Reading a nanobody interface on an ArsR family regulator, swap by swap

The surface covered here belongs to an ArsR family transcriptional regulator from an Armatimonadota bacterium; proteins of this family are typically DNA-binding repressors. The patch has two parts. One is a run of helix residues, T17, A20, K23, A24 and Q27, ending at R28. The other is a short stretch from A37 through E38 and L39 into a loop of F40, P41, I42 and A43. It is largely greasy, with charge at K23, R28 and E38 and exposed backbone along the loop.

Target sequence: MDDASLLKIAKAIADPTRYALLKAIAQREEISCGQLAELFPIAQATVSHHLSQLVDAGLVQMRKHRQHHYFRLRRETVEQFGQNLMESLGGNKEPVTTP

The binder is a nanobody, numbered straight along the chain shown.

Starting binder sequence: EVQLLESGGGLVQPGGSLRLSCAASGRTFDIAAIGWFRQAPGKGREFVATIWWYMDQTYYGDSVKGRFTISRDNSKNTAYLQMNSLRAEDTAVYYCAALPVRKRPLTTSEHYNYWGQGTQVTVSS

This is the structural model for those sequences.
Amino acid sequence: MDDASLLKIAKAIADPTRYALLKAIAQREEISCGQLAELFPIAQATVSHHLSQLVDAGLVQMRKHRQHHYFRLRRETVEQFGQNLMESLGGNKEPVTTP
Amino acid sequence: EVQLLESGGGLVQPGGSLRLSCAASGRTFDIAAIGWFRQAPGKGREFVATIWWYMDQTYYGDSVKGRFTISRDNSKNTAYLQMNSLRAEDTAVYYCAALPVRKRPLTTSEHYNYWGQGTQVTVSS
Repeated sequence: MDDASLLKIAKAIADPTRYALLKAIAQREEISCGQLAELFPIAQATVSHHLSQLVDAGLVQMRKHRQHHYFRLRRETVEQFGQNLMESLGGNKEPVTTP
Repeated sequence: EVQLLESGGGLVQPGGSLRLSCAASGRTFDIAAIGWFRQAPGKGREFVATIWWYMDQTYYGDSVKGRFTISRDNSKNTAYLQMNSLRAEDTAVYYCAALPVRKRPLTTSEHYNYWGQGTQVTVSS
């Protein structure tokens, strides 16, 4: 993933509420917005807003079934983010040259 | 579905400190909040503190505010109650309880579905 995508994911998880929501999503295979809102001291509209940001960053996948939206963690995105962050900051160092 | 086990109770002198633990097992990802309640002999159950399981948002009873701190370690499925500046009136059986869905107020014991067996805290000289 390019630097723009890397930074988009970093910004999405930097919010404490969004990161807490992401962790709760990760504990299950799939969860609806209503079910997720039952675990938090915030309104369902606020949860929905944060979920849209996680979807836009590619961290969460939304699936619509009838009148309900279901959310799951995109684990491949998290894996790619971790790998690309490591590569960006130190993966390809020059060998140390001694006299 | 959720089992709770308190530990850390005991005898302590006035002004002392004690840390209670509430270990959760079972479907712990279904917990919305963990609360502590206490019951002195001959009295009703009193709200002590509660914390949201996925967020560090906390609430305290007026009698313990500033002296007690509730916290959680989700990696250990455990909530803690740090009790400082203990007084004789803090003597009670302390219960942890789990709330599986958002219900208000969080200070009402009837909203909690799962309960531990309790741990005795005694504050005396």

In the starting design, CDR1 placed F29 against the target's Q27 and R28, D30 in a salt bridge with R28, and A32 on L39. From CDR2, W52 and Y54 covered L39 and F40, W52 also reaching P41 and Y54 reaching A24. M55 lay on F40 and P41, and Q57 on P41. In CDR3, V101 touched E38, while R102 paired backbone to backbone with E38 and used its side chain to hydrogen-bond the backbone of I42. All structures and outcomes below were computed, with each swap judged by how the modelled complex scored; nothing was measured in a lab.

Round 1 brought A33G in CDR1 and Y54W in CDR2. The pair is predicted to be advantageous, so it became the reference. Neither A33 nor G33 had a steady contact with the target. Y54 had rested on the target's A24, L39 and F40; W54 kept all three and added Q27, while the binder's M55 picked up T17 and W52 let go of L39. A likely reason is that tryptophan offers a larger aromatic surface to a greasy patch, though the glycine's share can't be separated out.

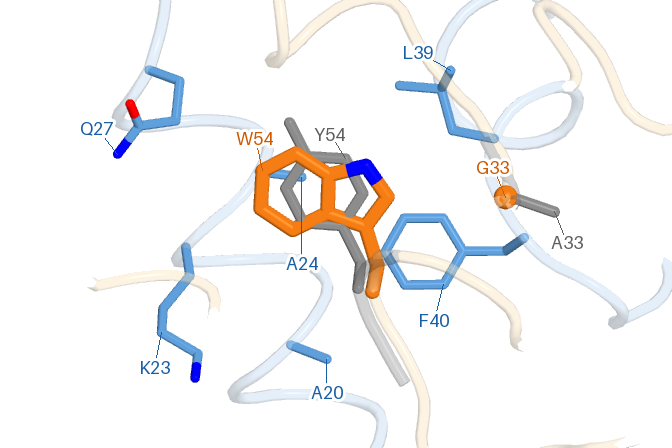
Close-up of Y54W and A33G, with the old side chains in gray, the new ones in orange, and the target's A20, K23, A24, Q27, L39 and F40 in blue. Dashes in these pictures mark polar contacts in a single prediction; the text counts only contacts that most of the models share.

Round 2 paired D56G in CDR2 with R102K in CDR3. This too is predicted to be advantageous, and both swaps were carried forward. Position 56 had no steady target contact before or after. K102 kept the backbone pairing with the target's E38 and the contact with its side chain, and its own side chain now hydrogen-bonded the backbone of F40 as well as I42. Elsewhere W54 gained K23, Q57 lost P41, and the binder's R72 came near K23, a mild clash of like charges. The extra hydrogen bond may have helped, but the two swaps were never tested apart.

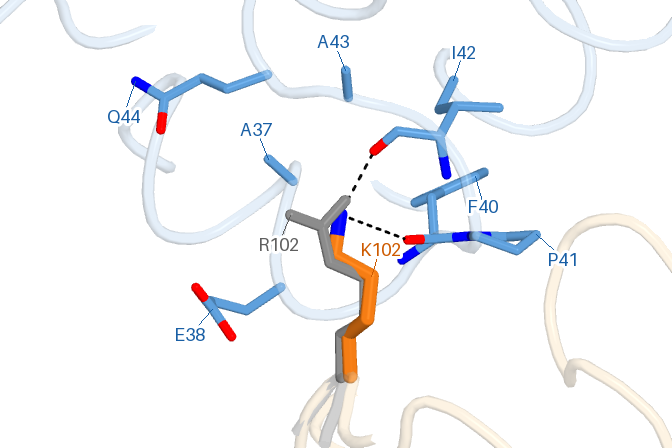
Close-up of R102K, with the target's A37, E38, F40, P41, I42, A43 and Q44.

Round 3 tried A32L in CDR1 with R104K in CDR3. Together they are predicted to be strongly damaging, and the reference stayed put. A32 had sat on the target's L39, and R104 had only grazed P41. With both swaps in place the model no longer settled on a trustworthy arrangement, so there are no new contacts to read. One inference is that leucine was too bulky for a spot filled by alanine, but R104K may share the blame.

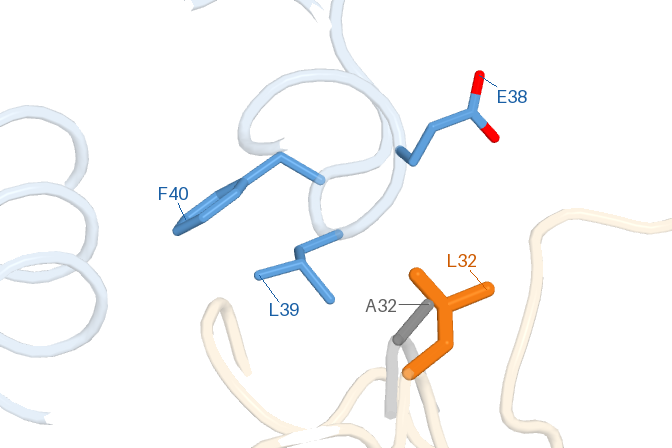
Close-up of A32L, with the target's E38, L39 and F40.

Round 4 combined F29Q in CDR1 with K102H in CDR3. The result is predicted to be damaging, so neither was kept. F29 had lain on the target's Q27 and R28, with its backbone hydrogen-bonded to R28; Q29 kept the R28 contacts and lost Q27. H102 kept the backbone pairing with E38, but its side chain gave up the hydrogen bonds to the backbone of F40 and I42 and rested on F40 and P41 instead. W52 also lost F40. Histidine is shorter than lysine and mostly uncharged, which may explain the lost hydrogen bonds.

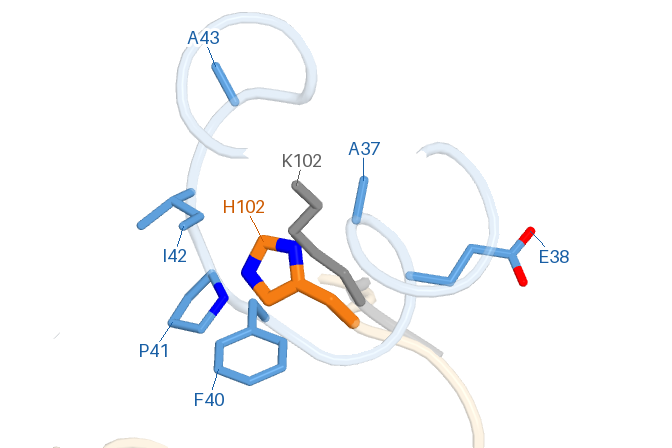
Close-up of K102H, with the target's A37, E38, F40, P41, I42 and A43.

Round 5 kept K102H in play, now beside R104W in CDR3. This combination is predicted to be strongly damaging and was dropped. H102 behaved as in the previous round, trading its side-chain hydrogen bonds for contact with the target's F40 and P41, and W52 again lost F40. W104 had no steady contact, where R104 had at least brushed P41. Since the same histidine did less harm beside F29Q, the tryptophan at 104 looks like the costlier partner, perhaps because it replaced a charged side chain with a bulky greasy one that found nothing to cover.

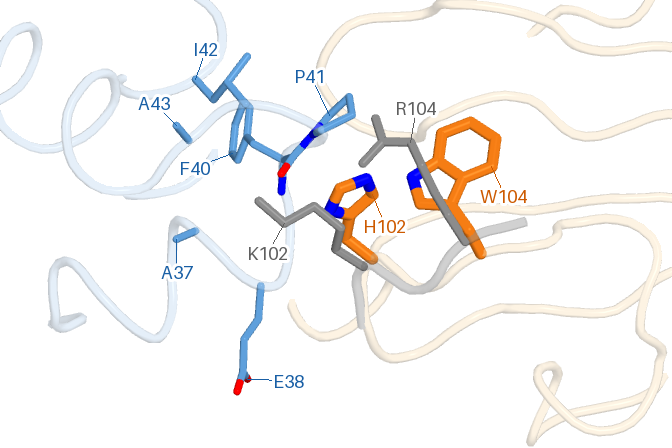
Close-up of K102H and R104W, with the target's A37, E38, F40, P41, I42 and A43.

Round 6 put M55N and Q57R into CDR2. The pair is predicted to be strongly damaging, and the reference did not change. M55 had covered the target's T17, F40 and P41, while Q57 only skimmed P41. The model gave no reliable placement for the new pair. Asparagine is smaller and more polar than methionine, a plausible mismatch for F40 and P41, but arginine at 57 can't be cleared.

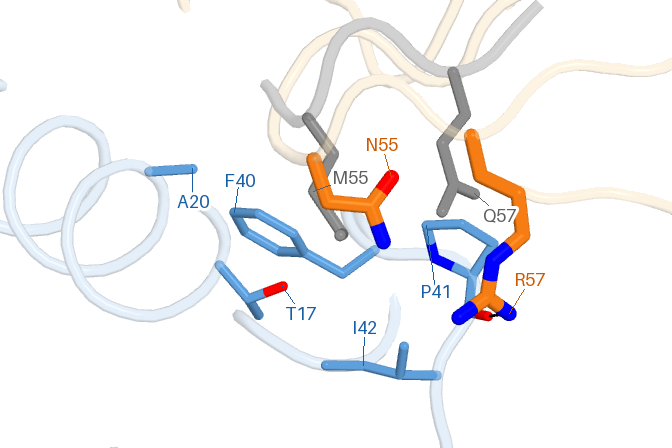
Close-up of M55N and Q57R, with the target's T17, A20, F40, P41 and I42.

Round 7 joined W52Y in CDR2 to V101R in CDR3. They are predicted to be damaging and went no further. W52 had spanned the target's F40 and P41, whereas Y52 held only P41. R101 still touched E38, as V101 had, and Q57 regained P41. The smaller aromatic ring probably covered less of the loop. Arginine's opposite charge to E38 brought no visible rescue.

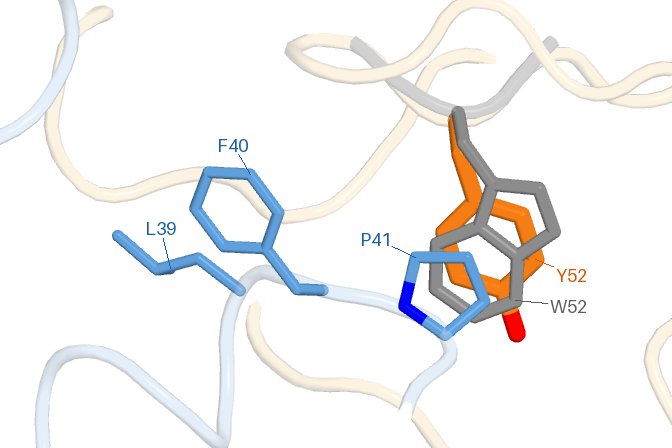
Close-up of W52Y, with the target's L39, F40 and P41.

Round 8 introduced D30E in CDR1 and P100M in CDR3. The pair is predicted to be advantageous, and the design carrying both became the reference. On paper this is surprising: D30 had a salt bridge with the target's R28, and E30 merely grazed R28 and L39. M100, like P100, only brushed L39. Meanwhile W52 regained L39, K102 added a hydrogen bond from its own backbone to E38, and M55 lost T17. Those gains may have outweighed the salt bridge, but the contacts don't show which swap produced them.

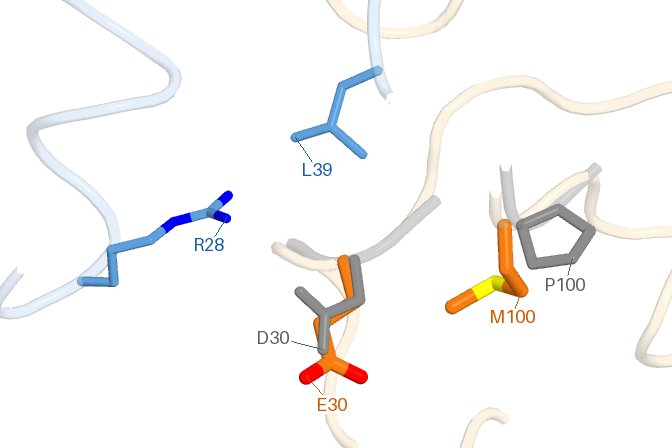
Close-up of D30E and P100M, with the target's R28 and L39.

Round 9 returned to W52Y, this time with V101S. The outcome is predicted to be damaging, so the reference held. W52 now covered the target's L39, F40 and P41, and Y52 kept only P41. S101 still touched E38. K102 lost its side-chain hydrogen bond to the backbone of F40 and its extra backbone bond to E38. As before, the loss of aromatic surface at 52 is the simplest explanation, with serine's smaller, more polar side chain a possible contributor.

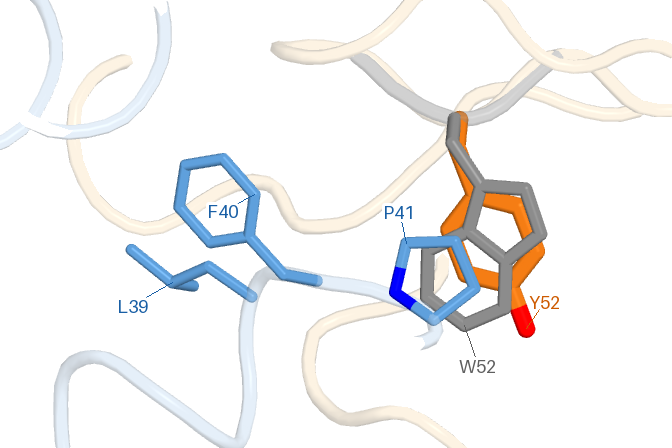
Close-up of W52Y, with the target's L39, F40 and P41.

Round 10 tested A32D in CDR1 with W52F in CDR2. This is predicted to be strongly damaging, and both swaps were discarded. A32 had rested on the target's L39, and W52 on L39, F40 and P41. No dependable arrangement came out of the model, so the new contacts are unknown. A negative charge facing greasy L39 is a reasonable suspect, though phenylalanine's smaller ring may also have cost something.

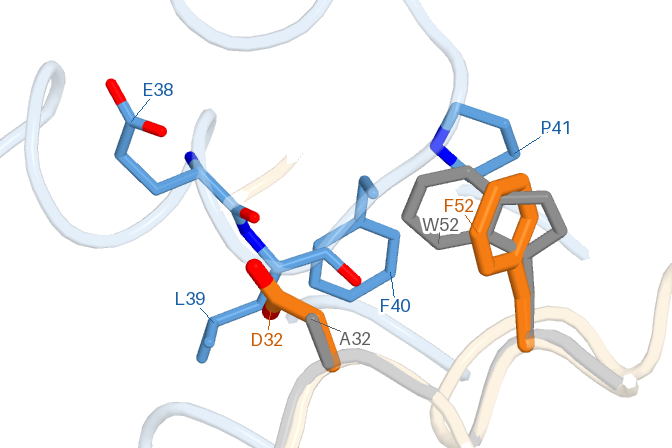
Close-up of W52F and A32D laid onto the earlier design's pose, with the target's E38, L39, F40 and P41.

Round 11 changed both CDR2 tryptophans, W52Y and W54Y. The double swap is predicted to be damaging and was not adopted. Y52 kept the target's P41 but lost L39 and F40. Y54 kept A24, L39 and F40 but lost K23 and Q27. F29 also lost R28, and K102 lost its extra backbone bond to E38. Less aromatic surface at both places fits the result, without saying which one mattered more.

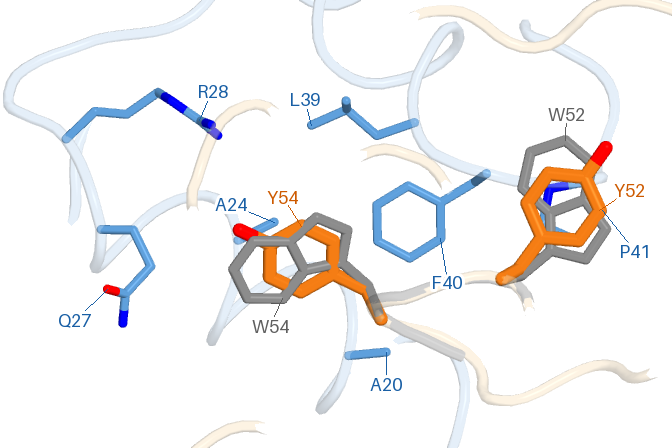
Close-up of W54Y and W52Y, with the target's A20, A24, Q27, R28, L39, F40 and P41.

Round 12 set W54I in CDR2 alongside R104I in CDR3. The pair is predicted to be strongly damaging, leaving the reference as it was. I54 held on to the target's L39 and F40 and touched A20, but lost K23, A24 and Q27. R104 had hydrogen-bonded the backbone of P41 through its side chain, and I104 had no steady contact. Isoleucine has no ring to spread over the helix and can't form a side-chain hydrogen bond, so both positions plausibly lost something.

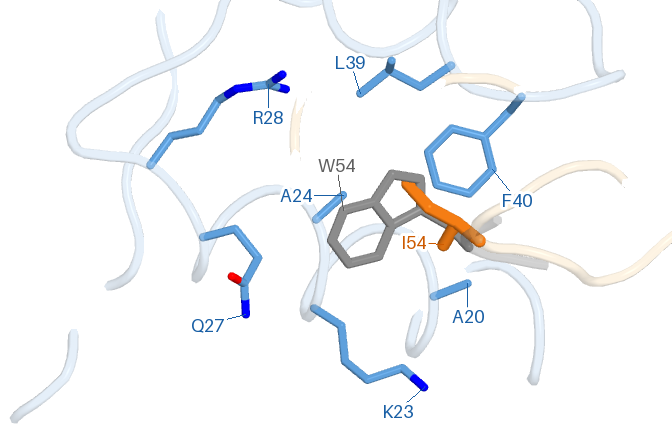
Close-up of W54I, with the target's A20, K23, A24, Q27, R28, L39 and F40.

Round 13 made two CDR1 swaps, F29I and A32M. They are predicted to be strongly damaging and were left behind. I29 matched the contacts of F29 with the target's Q27 and R28. M32 kept L39 and added E38. The trouble showed elsewhere: W52 lost L39, V101 lost E38, and K102 lost its backbone pairing with E38, while its side chain bonded to the backbone of A37. The larger side chain at 32 may have pushed CDR3 out of place.

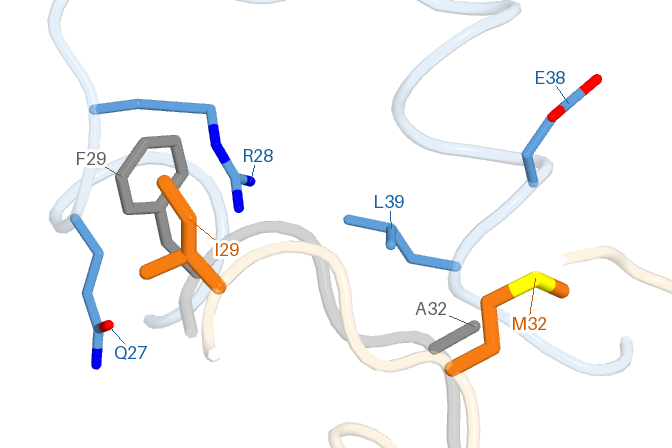
Close-up of F29I and A32M, with the target's Q27, R28, E38 and L39.

Round 14 used F29N with A32L. This pair is also predicted to be strongly damaging, and the reference remained. N29 kept only the backbone hydrogen bond to the target's R28, losing the side-chain contacts with Q27 and R28. L32 touched E38 and L39. W52, V101 and K102 suffered the same losses as in the previous round. Bulk at 32 is again a fair inference, with a small polar residue at 29 probably adding to the cost.

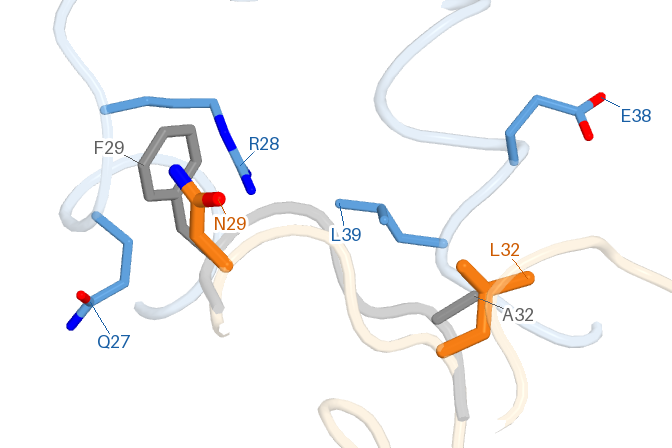
Close-up of F29N and A32L, with the target's Q27, R28, E38 and L39.

Round 15 combined E30D in CDR1 with K102R in CDR3, restoring the starting residues at both positions. It is predicted to be damaging, so the reference kept E30 and K102. D30 recovered its salt bridge with the target's R28, and R102 reproduced every contact K102 had made with E38, F40 and I42. The contacts therefore do not explain the drop; if anything, they show that a visible salt bridge is no guarantee of a better prediction.

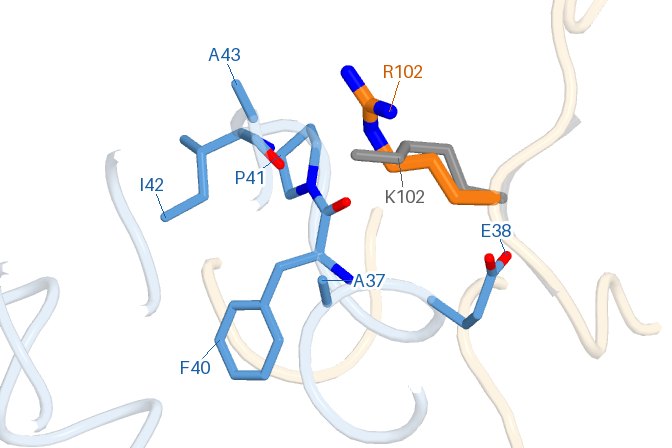
Close-up of K102R, with the target's A37, E38, F40, P41, I42 and A43.

Round 16 tried F29Q with A32I. The pair is predicted to be damaging, and neither swap was retained. Q29 kept the target's R28 but lost Q27, and I32 still sat on L39. V101 lost E38, and K102 lost both of its backbone hydrogen bonds there, its side chain bonding to the backbone of A37. The binder's N74 gained a hydrogen bond to K23, evidently not enough to compensate. Extra bulk at 32 again coincided with CDR3 losing its hold on E38.

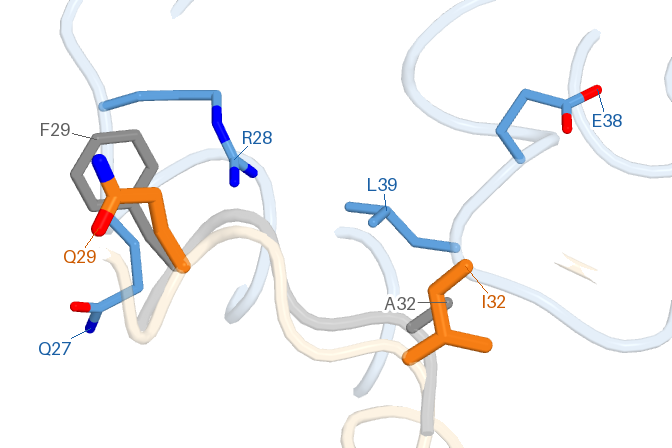
Close-up of F29Q and A32I, with the target's Q27, R28, E38 and L39.

Round 17 placed I31W in CDR1 with K102R in CDR3. The outcome is predicted to be damaging, and the reference stood. W31 grazed the target's L39 just as I31 had, so the larger ring gained nothing visible. R102 kept the backbone pairing with E38 and the side-chain hydrogen bonds to the backbone of F40 and I42, but lost the extra backbone bond to E38. F29 also lost R28. These small losses fit the direction of the result but do not pin it on either swap.

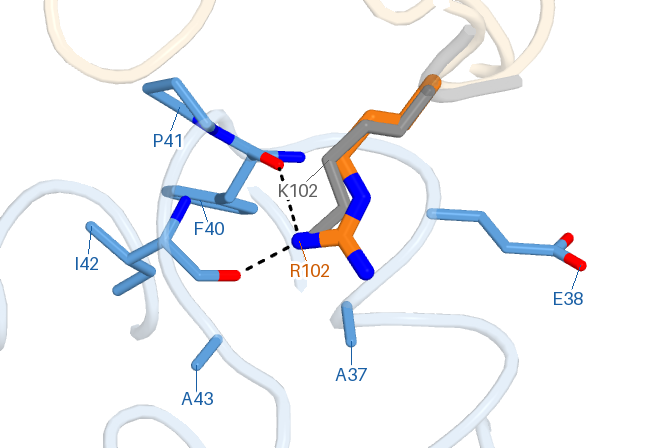
Close-up of K102R, with the target's A37, E38, F40, P41, I42 and A43.

Round 18 paired F29I with I31R, both in CDR1. This is predicted to be strongly damaging, and the swaps were rejected. F29 had covered the target's Q27 and R28, and I31 had just brushed L39. The model offered no trustworthy placement for the new pair. A positive charge brought in near R28 and greasy L39 is a plausible problem, but F29I came with it.

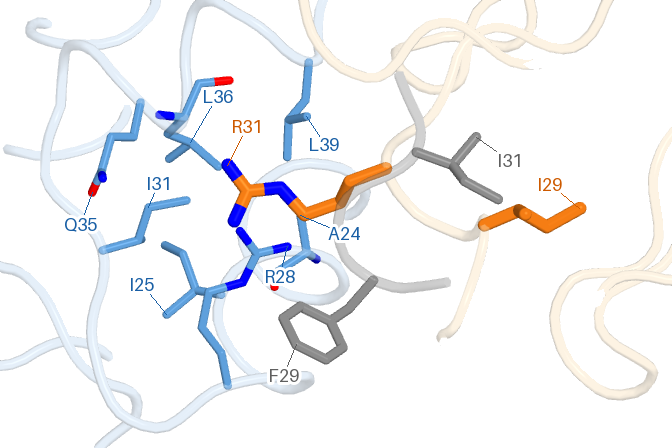
Close-up of F29I and I31R laid onto the earlier design's pose, with the target's A24, I25, R28, I31, Q35, L36 and L39.

The best design overall was therefore the one from round 8, carrying D30E, A33G, Y54W, D56G, P100M and R102K. It is predicted to be far better than the starting design, and its modelled interface is a confident one.

Final binder sequence: EVQLLESGGGLVQPGGSLRLSCAASGRTFEIAGIGWFRQAPGKGREFVATIWWWMGQTYYGDSVKGRFTISRDNSKNTAYLQMNSLRAEDTAVYYCAALMVKKRPLTTSEHYNYWGQGTQVTVSS

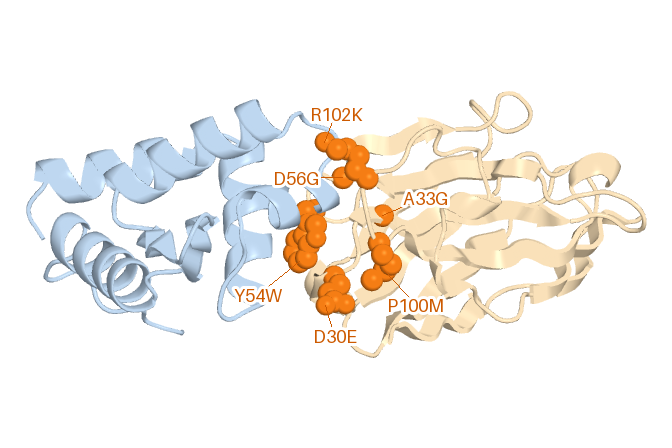
The whole final complex, with the target in pale blue, the binder in pale orange, and the side chains that differ from the start as orange spheres.

What does this target want from a binder? The predictions favor broad aromatic side chains from CDR2 over the greasy surface formed by the target's A24, L39, F40 and P41. Tryptophan at 54 was in an improving pair, and tyrosine or isoleucine there in worse ones. Tryptophan at 52 also looks worth keeping, since every pair that replaced it with tyrosine or phenylalanine did worse. M55 covers F40 and P41, but it was only tested together with Q57, so the advice to keep both is tentative.

In CDR1, the predictions favor phenylalanine at 29, against Q27 and R28, and a small, uncharged residue at 32, against L39. Leucine, isoleucine, methionine and aspartate at 32 all appeared in losing pairs, and the three greasy ones, whenever they could be modelled with confidence, came with a weaker CDR3 grip on E38. Position 29 often changed at the same time, so that lesson is likely rather than proven. Replacing I31 with tryptophan or arginine didn't help in the pairs tried.

In CDR3, the predictions favor lysine at 102, whose backbone pairs with E38 while its side chain reaches the backbone of F40 and I42. Histidine loses those side-chain bonds; arginine can make them, yet its pairs still fared worse, for reasons the contacts leave open. R104 is best left alone, as lysine, tryptophan and isoleucine there all belonged to strongly damaging pairs. V101 is a milder case: arginine and serine kept its contact with E38, and both were tested only alongside W52Y.

Some of the gains came with swaps that barely touch the target. Glycines at 33 and 56, and the E30 and M100 pair, all arrived in improving rounds, but none was tested alone. The things to avoid are bulk or negative charge at 32, smaller side chains at 52 and 54, and trusting a single salt bridge to R28 over the fit of the whole surface.